# A nanobody against a DUF2493 protein, variant by variant

The starting design is a 121-residue nanobody that sits on a helix and a neighbouring strand near the C-terminus of its target, a DUF2493 domain-containing protein from Pelotomaculum sp.

Target: MIVIICGDRNWTDEDTIDEYIKTLPPNSTIIHGNYRGVDKKAAKLGTLRGHRVIPMDAEWSKYRRGAGPIRNRRMLEEGQPDLVVAFHDDLSRSKGTADMLGQAEARGIPTEVRRSKQY

Starting nanobody: EVQLVESGGGLVQPGGSLTLSCAASGFTFSIGSSAWYRQAPGKKRELVAGIFLGGVLQYMDSVKGRFTISRDNAKNSVYLQMNSLRAEDTAVYYCARGEYKGDVIVNLYHWGQGTLVTVSS

Predicted complex (target, then binder):
């Protein structure tokens, strides 16, 4: 299974991410944007559970404010994911996470949003 | 609950224009996606135009430059302006609205009953 994991750059609730990652089939692939919060936590947890982890950094020095959406497009085009999962309590506060989900929707790729336990 | 009502369909000549409307009730959203789909007889339903999360726009190639999707949040309505209509645009057009509620996992899509557009000389 190939999944994109994205979400809140200030996320602290590792347990919700691990609960999701536990459900993945063996030898799944986790693609992420290599940013702080959800991205880095998912990378750590995915590695610990033996999944393939593929970071895709945004090119901030080249594209500045456009770097995020361009990286998100690349994750979908190159990754060919089965699902995009976002961890965020308030999507109205995150243009980057909303953009990732919106690009997936536009391509007909299933999306999920998961909240923290304290939500 | 959520209800979607499409309107604005009808019979129009090639080269003509129509505006489709989709009014929603029971929606209390600030974040969501809005799309128009169509289905011609004997064909599968296909995406025509959408406004997705983050403001991501998508148009099918054959309608780019001719159709424009728009949304009026105050009226809880979505529109499809269709210009330069062709016979191939004949189909039942469906409004679809997606929302992300405060639950753990939902990409809920709601569908209207459809409005018929016939482009015929």
């Amino acid at each position: 299974m190939i999944v994109i994991i994205c979400g809140d750059r200030n996320w602290t609730d590792e347990d919700t991410i691990d609960e999701y990652i536990k459900t993945l089939p063996p030898n799944s692939t986790i693609i992420h944007g290599n940013y702080r919060g959800v991205d880095k936590k998912a990378a750590k947890l995915g590695t610990l559970r033996g999944h393939r982890v593929i970071p895709m950094d945004a090119e901030w020095s080249k594209y500045r404010r456009g770097a995020g959406p361009i990286r998100n497009r690349r994750m979908l085009e190159e990754g060919q994911p089965d699902l995009v999962v976002a961890f965020h309590d308030d999507l109205s506060r995150s243009k980057g996470t909303a953009d990732m989900l919106g690009q997936a929707e536009a391509r007909g790729i299933p999306t999920e949003v998961r909240r923290s336990k304290q939500y | 609950e959520v209800q979607l009502v499409e309107s604005g369909g009808g019979l129009v000549q090639p080269g003509g224009s129509l505006t489709l409307s989709c009014a929603a009730s029971g929606f209390t959203f600030s974040i969501g996606s809005s799309a128009w789909y169509r289905q011609a007889p004997g064909k599968k339903r296909e995406l025509v135009a959408g406004i997705f999360l983050g403001g991501v726009l998508q148009y099918m190639d054959s309608v780019k430059g001719r159709f424009t999707i728009s949304r009026d949040n105050a009226k809880n309505s979505v529109y499809l302006q269709m210009n330069s209509l062709r016979a191939e645009d004949t189909a039942v057009y469906y409004c679809a609205r997606g929302e992300y509620k405060g639950d753990v996992i939902v990409n809920l899509y709601h569908w209207g009953q459809g409005t018929l557009v016939t482009v015929s000389s």

Numbering is sequential along each chain, with no antibody scheme. In CDR2, Phe52, Leu53 and Val56 cover the target helix from Ala98 to Ala106. CDR3 follows the strand, where binder Ile105 pairs backbones with target Val113. Binder Ser33 and Tyr109 both hydrogen-bond to target Glu105.

All structures and binding effects here are computed, so confirming them would take experiments. Each variant is built on the best design so far, called the reference, and substitutions are always in the binder.

## CDR2 and the target helix

Leu53Ser and Val56Asp replace two residues lying against the helix, the first at target Ala98 and Leu101, the second at Gly102 and Gln103. Per the model, the pair probably lowers affinity sharply. No reliable pose emerges, plausibly because polar groups are costly to bury where hydrocarbon used to sit.

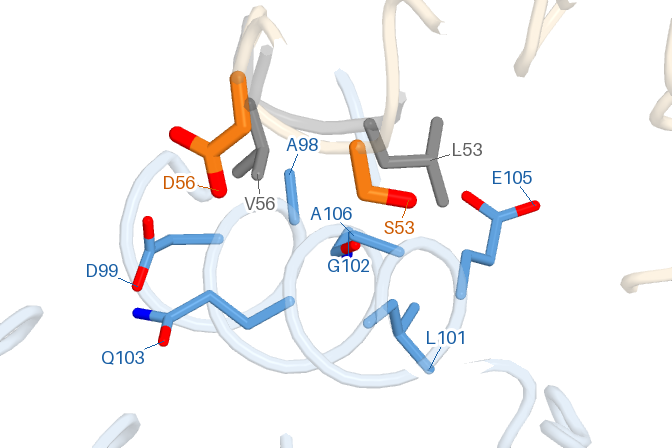
Leu53Ser and Val56Asp are overlaid on the reference pose near target Ala98, Leu101 and Gln103, with old side chains gray, new ones orange and target residues blue. The close-ups each come from a single predicted structure, whose polar contacts are dashed; the text counts only contacts that most of the models share.

Gly54Leu comes with Asn107Gln. The glycine grazes target Ala98 and Asp99, and the asparagine grazes Glu105 and Thr111. In the prediction, these substitutions hurt binding badly. The nanobody cannot be placed with confidence, perhaps because leucine lacks room beside the helix.

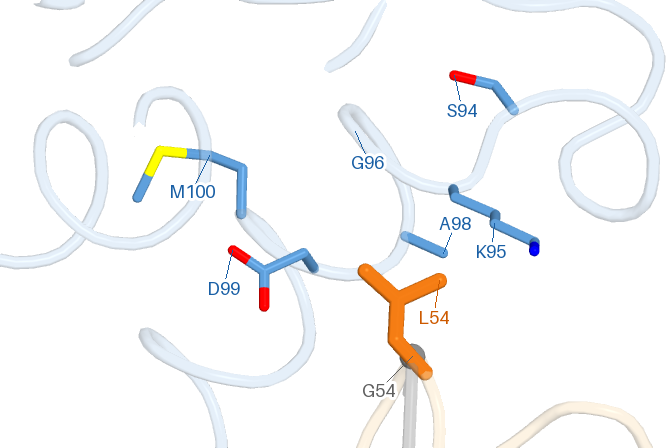
Gly54Leu is overlaid on the reference pose near target Lys95, Ala98 and Asp99.

Phe52Val removes a ring resting on target Gly102, Glu105 and Ala106, while Tyr109Gly removes a hydrogen bond to Glu105. So here's the deal with this variant: it is predicted to bind far worse. Its pose is uncertain, and losing two aromatic side chains likely leaves the helix poorly covered.

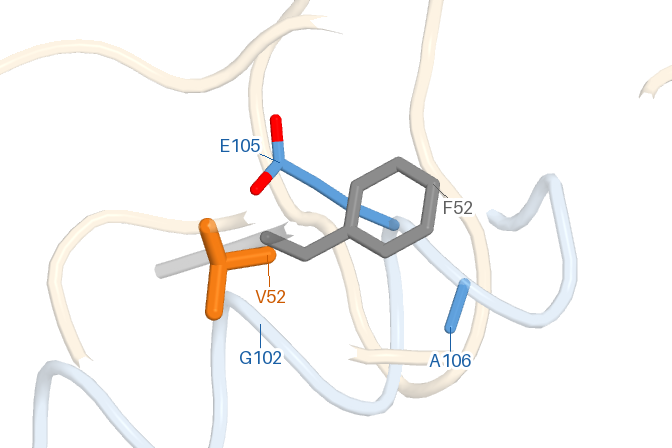
Phe52Val is overlaid on the reference pose near target Gly102, Glu105 and Ala106.

Gly54Ala adds a methyl beside target Ala98 and Asp99, and Lys101Gln changes a residue with no lasting contact. If the binder takes on both, its engagement will likely be about the same. Ala54 packs against those two residues and Gln101 stays free. A methyl apparently fits without adding much, so the reference stays.

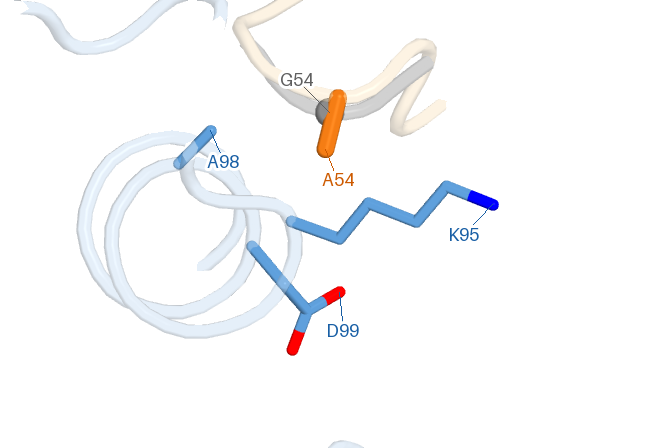
Gly54Ala is shown with target Lys95, Ala98 and Asp99.

## CDR3 and its neighbours at the strand

Val104Tyr replaces a residue resting on target Arg114, and Asn107Tyr enlarges one that skims Glu105 and Thr111. Predicted affinity stands about level with that of the reference, which is retained. Tyr107 packs and hydrogen-bonds with target Glu105, but Tyr104 only brushes Val113, so a gain and a loss may cancel.

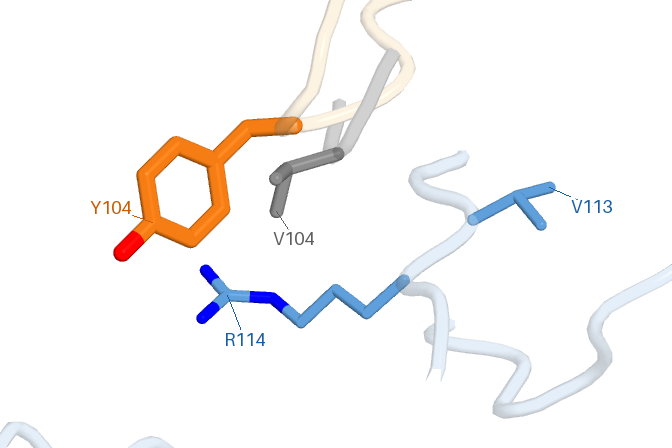
Val104Tyr is shown with target Val113 and Arg114.

Gly54Ile and Gly102Phe enlarge two binder glycines, one just reaching target Ala98 and Asp99, the other Arg115. Per the model, they probably cut affinity severely, and no dependable pose remains. Alanine was tolerated at position 54 while variants with leucine or isoleucine were not, which suggests a size limit, though each carried another substitution.

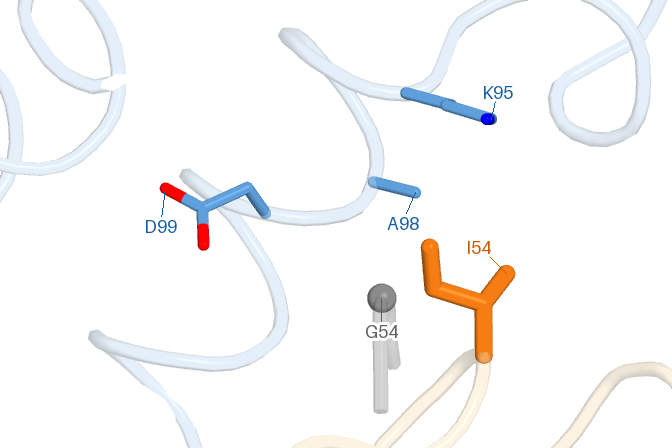
Gly54Ile is overlaid on the reference pose near target Lys95, Ala98 and Asp99.

Asp103Gly, Val106Ile and Tyr109Leu come together. The aspartate skims target Val113 and Arg115, the valine has no regular partner, and the tyrosine hydrogen-bonds to Glu105. When modelled, the trio hurts binding and leaves the pose unresolved. Leucine cannot replace the tyrosine's hydrogen bond, which may be part of the cost.

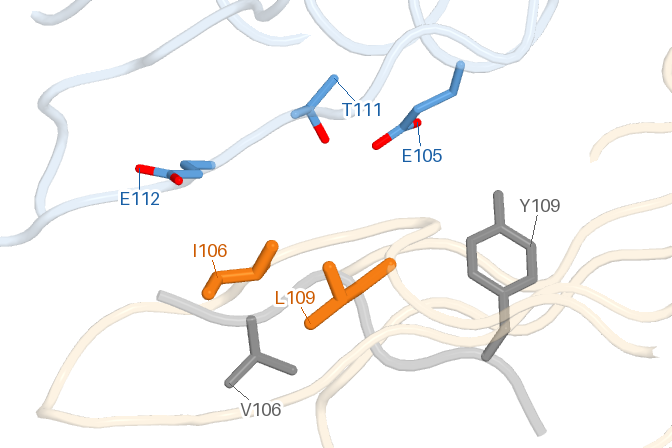
Val106Ile and Tyr109Leu are shown with target Glu105, Thr111 and Glu112.

Ser33His changes CDR1's hydrogen-bond partner for target Glu105, and Ile105Asn changes the residue paired with target Val113. This variant is expected to bind worse, with no trustworthy pose. Histidine may crowd the serine's spot, or asparagine may be less suited to strand pairing than isoleucine.

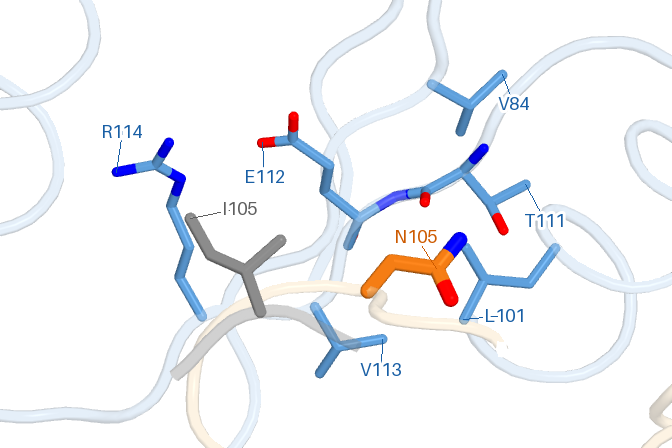
Ile105Asn is overlaid on the reference pose near target Thr111, Val113 and Arg114.

Val104Tyr and Ile105Leu alter the residues that meet target Arg114 and the Val113 backbone, respectively. With both, engagement will likely be enhanced, and this becomes the reference. Both new residues form backbone hydrogen bonds with target Val113, while Tyr104 lies against Arg114 and Leu105 against Val113 and Arg115. Binder Val56 and Tyr100 also gain packing on target Asp99 and Thr111. Fuller strand pairing is a plausible explanation.

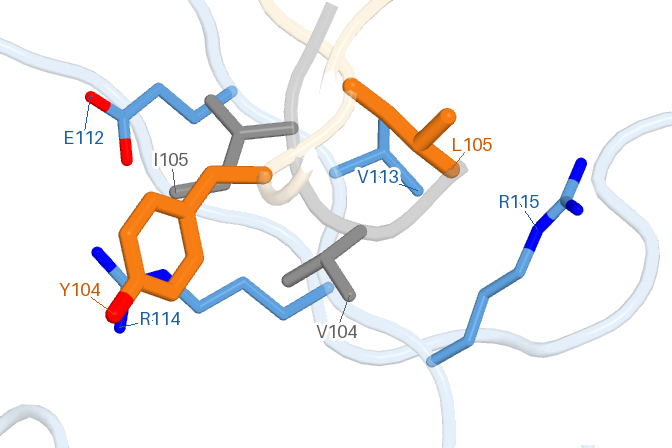
Ile105Leu and Val104Tyr are shown with target Glu112 through Arg115.

Phe52Leu, Tyr100Ile and Leu105Ile span both surfaces. The phenylalanine covers the helix, the tyrosine hydrogen-bonds to target Thr111 and packs there and on Val113, and the leucine holds Val113 and Arg115. Computed affinity falls far below that of the reference, with no clear pose. The two lost rings are reasonable suspects, but the three effects cannot be separated.

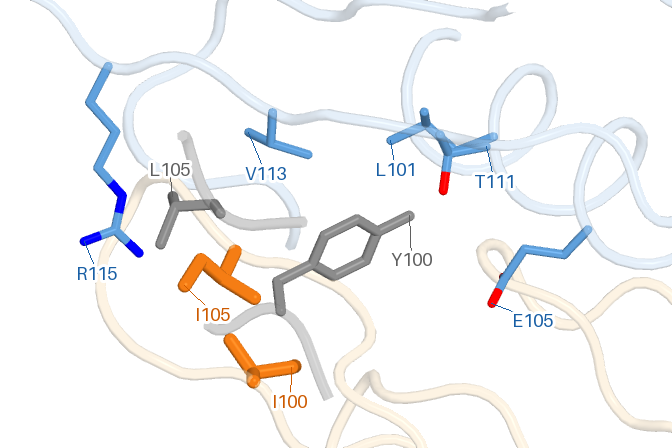
Leu105Ile and Tyr100Ile are overlaid on the reference pose near target Thr111, Val113 and Arg115.

## Around target Glu105 and the C-terminal tail

Next are Gly102Gln, Tyr104Thr and Asn107Leu. In the current reference, the glycine has no stable contact, the tyrosine meets target Val113 and Arg114, and the asparagine hydrogen-bonds to Glu105. Per the model, the set probably boosts affinity, and all three carry forward. Leu107 packs against target Glu105, Gln102 brushes Tyr119, and Thr104 only grazes Val113. Binder Tyr100 trades packing on target Thr111 for Leu91, and binder Leu105 shifts its packing to Arg114. These mixed changes don't clearly explain the gain.

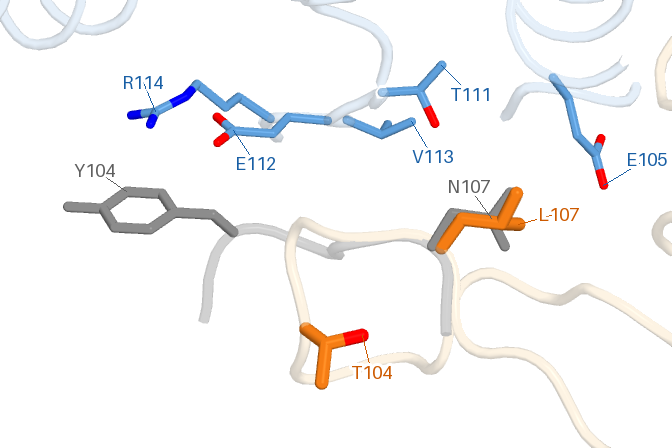
Asn107Leu and Tyr104Thr are shown with target Glu105, Val113 and Arg114.

Lys101Arg changes a residue without a steady partner, and Tyr109Arg replaces a hydrogen-bond donor to target Glu105. In the calculation, the pair helps binding, so this is the new reference. Arg109 forms a salt bridge with target Glu105, and Arg101 gains a backbone hydrogen bond to target Arg115. Matching the glutamate's charge makes chemical sense, though either substitution could contribute.

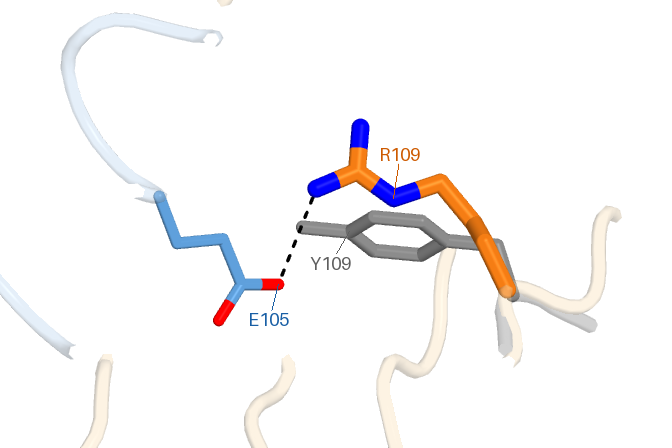
Tyr109Arg is shown with target Glu105.

## The helix face and target Arg115

Val56Ser alters a residue packed against target Asp99, Gly102 and Gln103, and Thr104Asp one that lightly touches Val113 and Arg115. Here's the deal: predicted binding is far worse. No convincing pose is found, possibly because serine covers less helix and aspartate is a poor strand former.

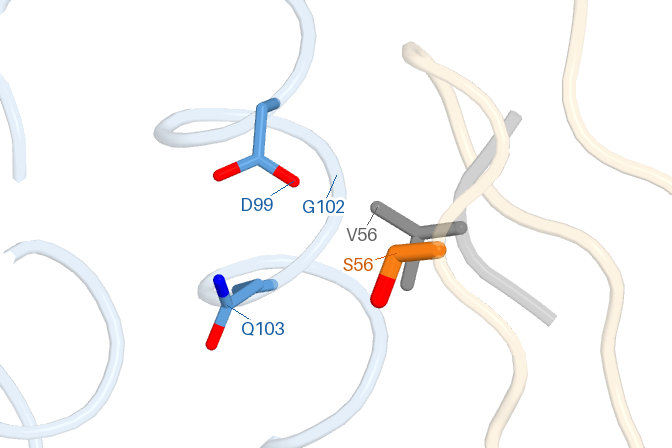
Val56Ser is shown with target Asp99, Gly102 and Gln103.

Val56Ser with Thr104Glu changes the same helix and strand contacts. If the binder takes on this pair, engagement will likely be impaired. Ser56 loses steady contact with the helix, while Glu104 makes a backbone hydrogen bond to target Arg115. The milder drop suggests that glutamate suits position 104 better than aspartate, at least alongside Ser56.

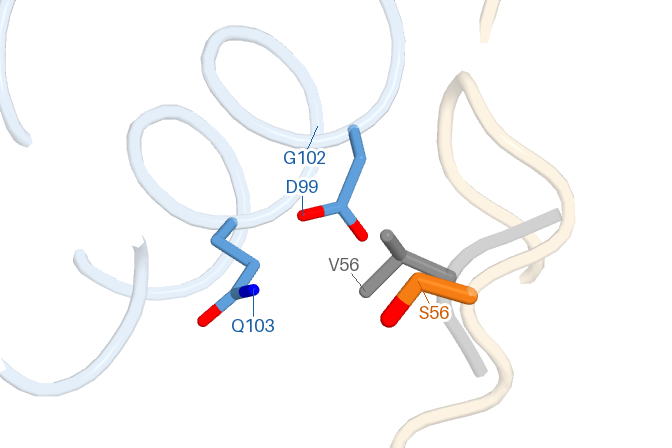
Val56Ser is shown beside target Asp99, Gly102 and Gln103.

Leu53Val shortens the side chain on target Ala98 and Leu101, and Arg101Leu replaces the residue bonded to target Arg115. Expected affinity stands far below that of the reference. Val53 keeps both helix contacts and adds a backbone hydrogen bond to target Glu105, but binder Leu101 hardly reaches Arg115. The Arg109 salt bridge and Gln102's packing on target Tyr119 also vanish, so the cost may come from a disturbed CDR3.

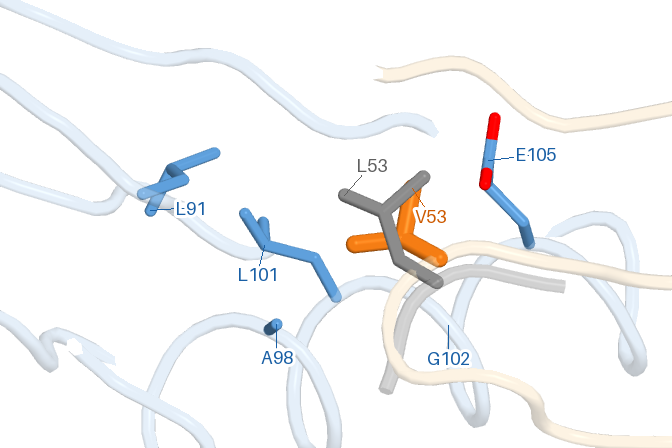
Leu53Val is shown with target Ala98, Leu101 and Glu105.

Arg101Gln and Gln102Gly change the residues holding the target's tail: the arginine bonds to Arg115, and the glutamine now packs and hydrogen-bonds with Tyr119. Per the model, the pair probably lowers affinity greatly, leaving no credible pose. Glycine has no side chain to offer Tyr119 and may also loosen the loop.

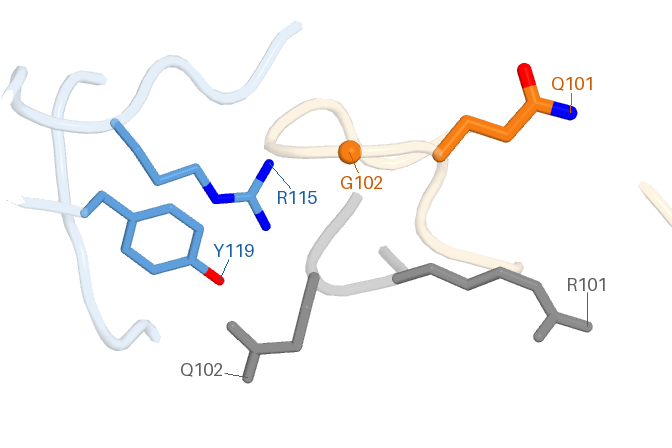
Gln102Gly and Arg101Gln are overlaid on the reference pose near target Arg115 and Tyr119.

Val56Thr puts a hydroxyl into the contact with target Asp99, Gly102 and Gln103. Tyr100Gln removes a side chain that spans target Leu91, Thr111 and Val113 and hydrogen-bonds to Thr111. When evaluated, the pair hurts predicted binding heavily. The pose is undetermined, perhaps because both patches lose nonpolar surface at once.

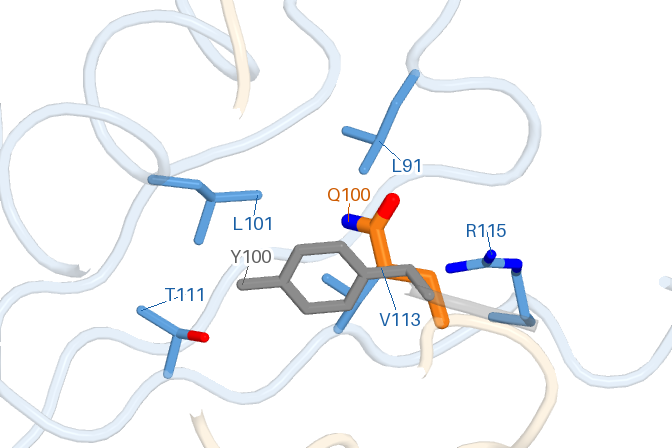
Tyr100Gln is overlaid on the reference pose near target Leu91, Thr111 and Val113.

## The whole interface

The best design overall carries Lys101Arg, Gly102Gln, Val104Thr, Ile105Leu, Asn107Leu and Tyr109Arg, all in CDR3. It is predicted to bind far better than the start, with a confidently modelled interface.

Final nanobody: EVQLVESGGGLVQPGGSLTLSCAASGFTFSIGSSAWYRQAPGKKRELVAGIFLGGVLQYMDSVKGRFTISRDNAKNSVYLQMNSLRAEDTAVYYCARGEYRQDTLVLLRHWGQGTLVTVSS

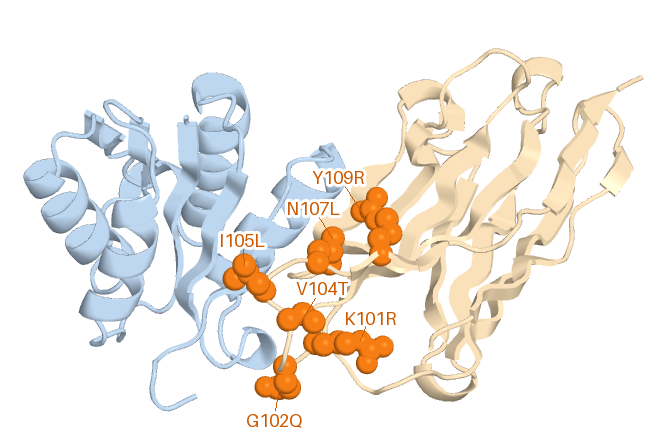
The final complex shows the target in pale blue and the binder in pale orange, with side chains that differ from the start as orange spheres.

On the target helix, the predictions favor hydrophobic cover from binder Phe52, Leu53 and Val56, with glycine or alanine at 54. Around target Glu105, they favor a small hydrogen-bonding residue at binder position 33, leucine packing at 107 and a positive charge at 109. Along the strand, they favor the ring of binder Tyr100 and backbone pairing between binder Leu105 and target Val113, while binder Arg101 and Gln102 reach target Arg115 and Tyr119.

Because the substitutions came in groups, these preferences are inferences. With that caution, the predictions argue against polar residues at binder positions 53 and 56, bulk at 54, aspartate at 104, removing the rings at 52 and 100, and any side chain at 109 that cannot bond to the target's glutamate.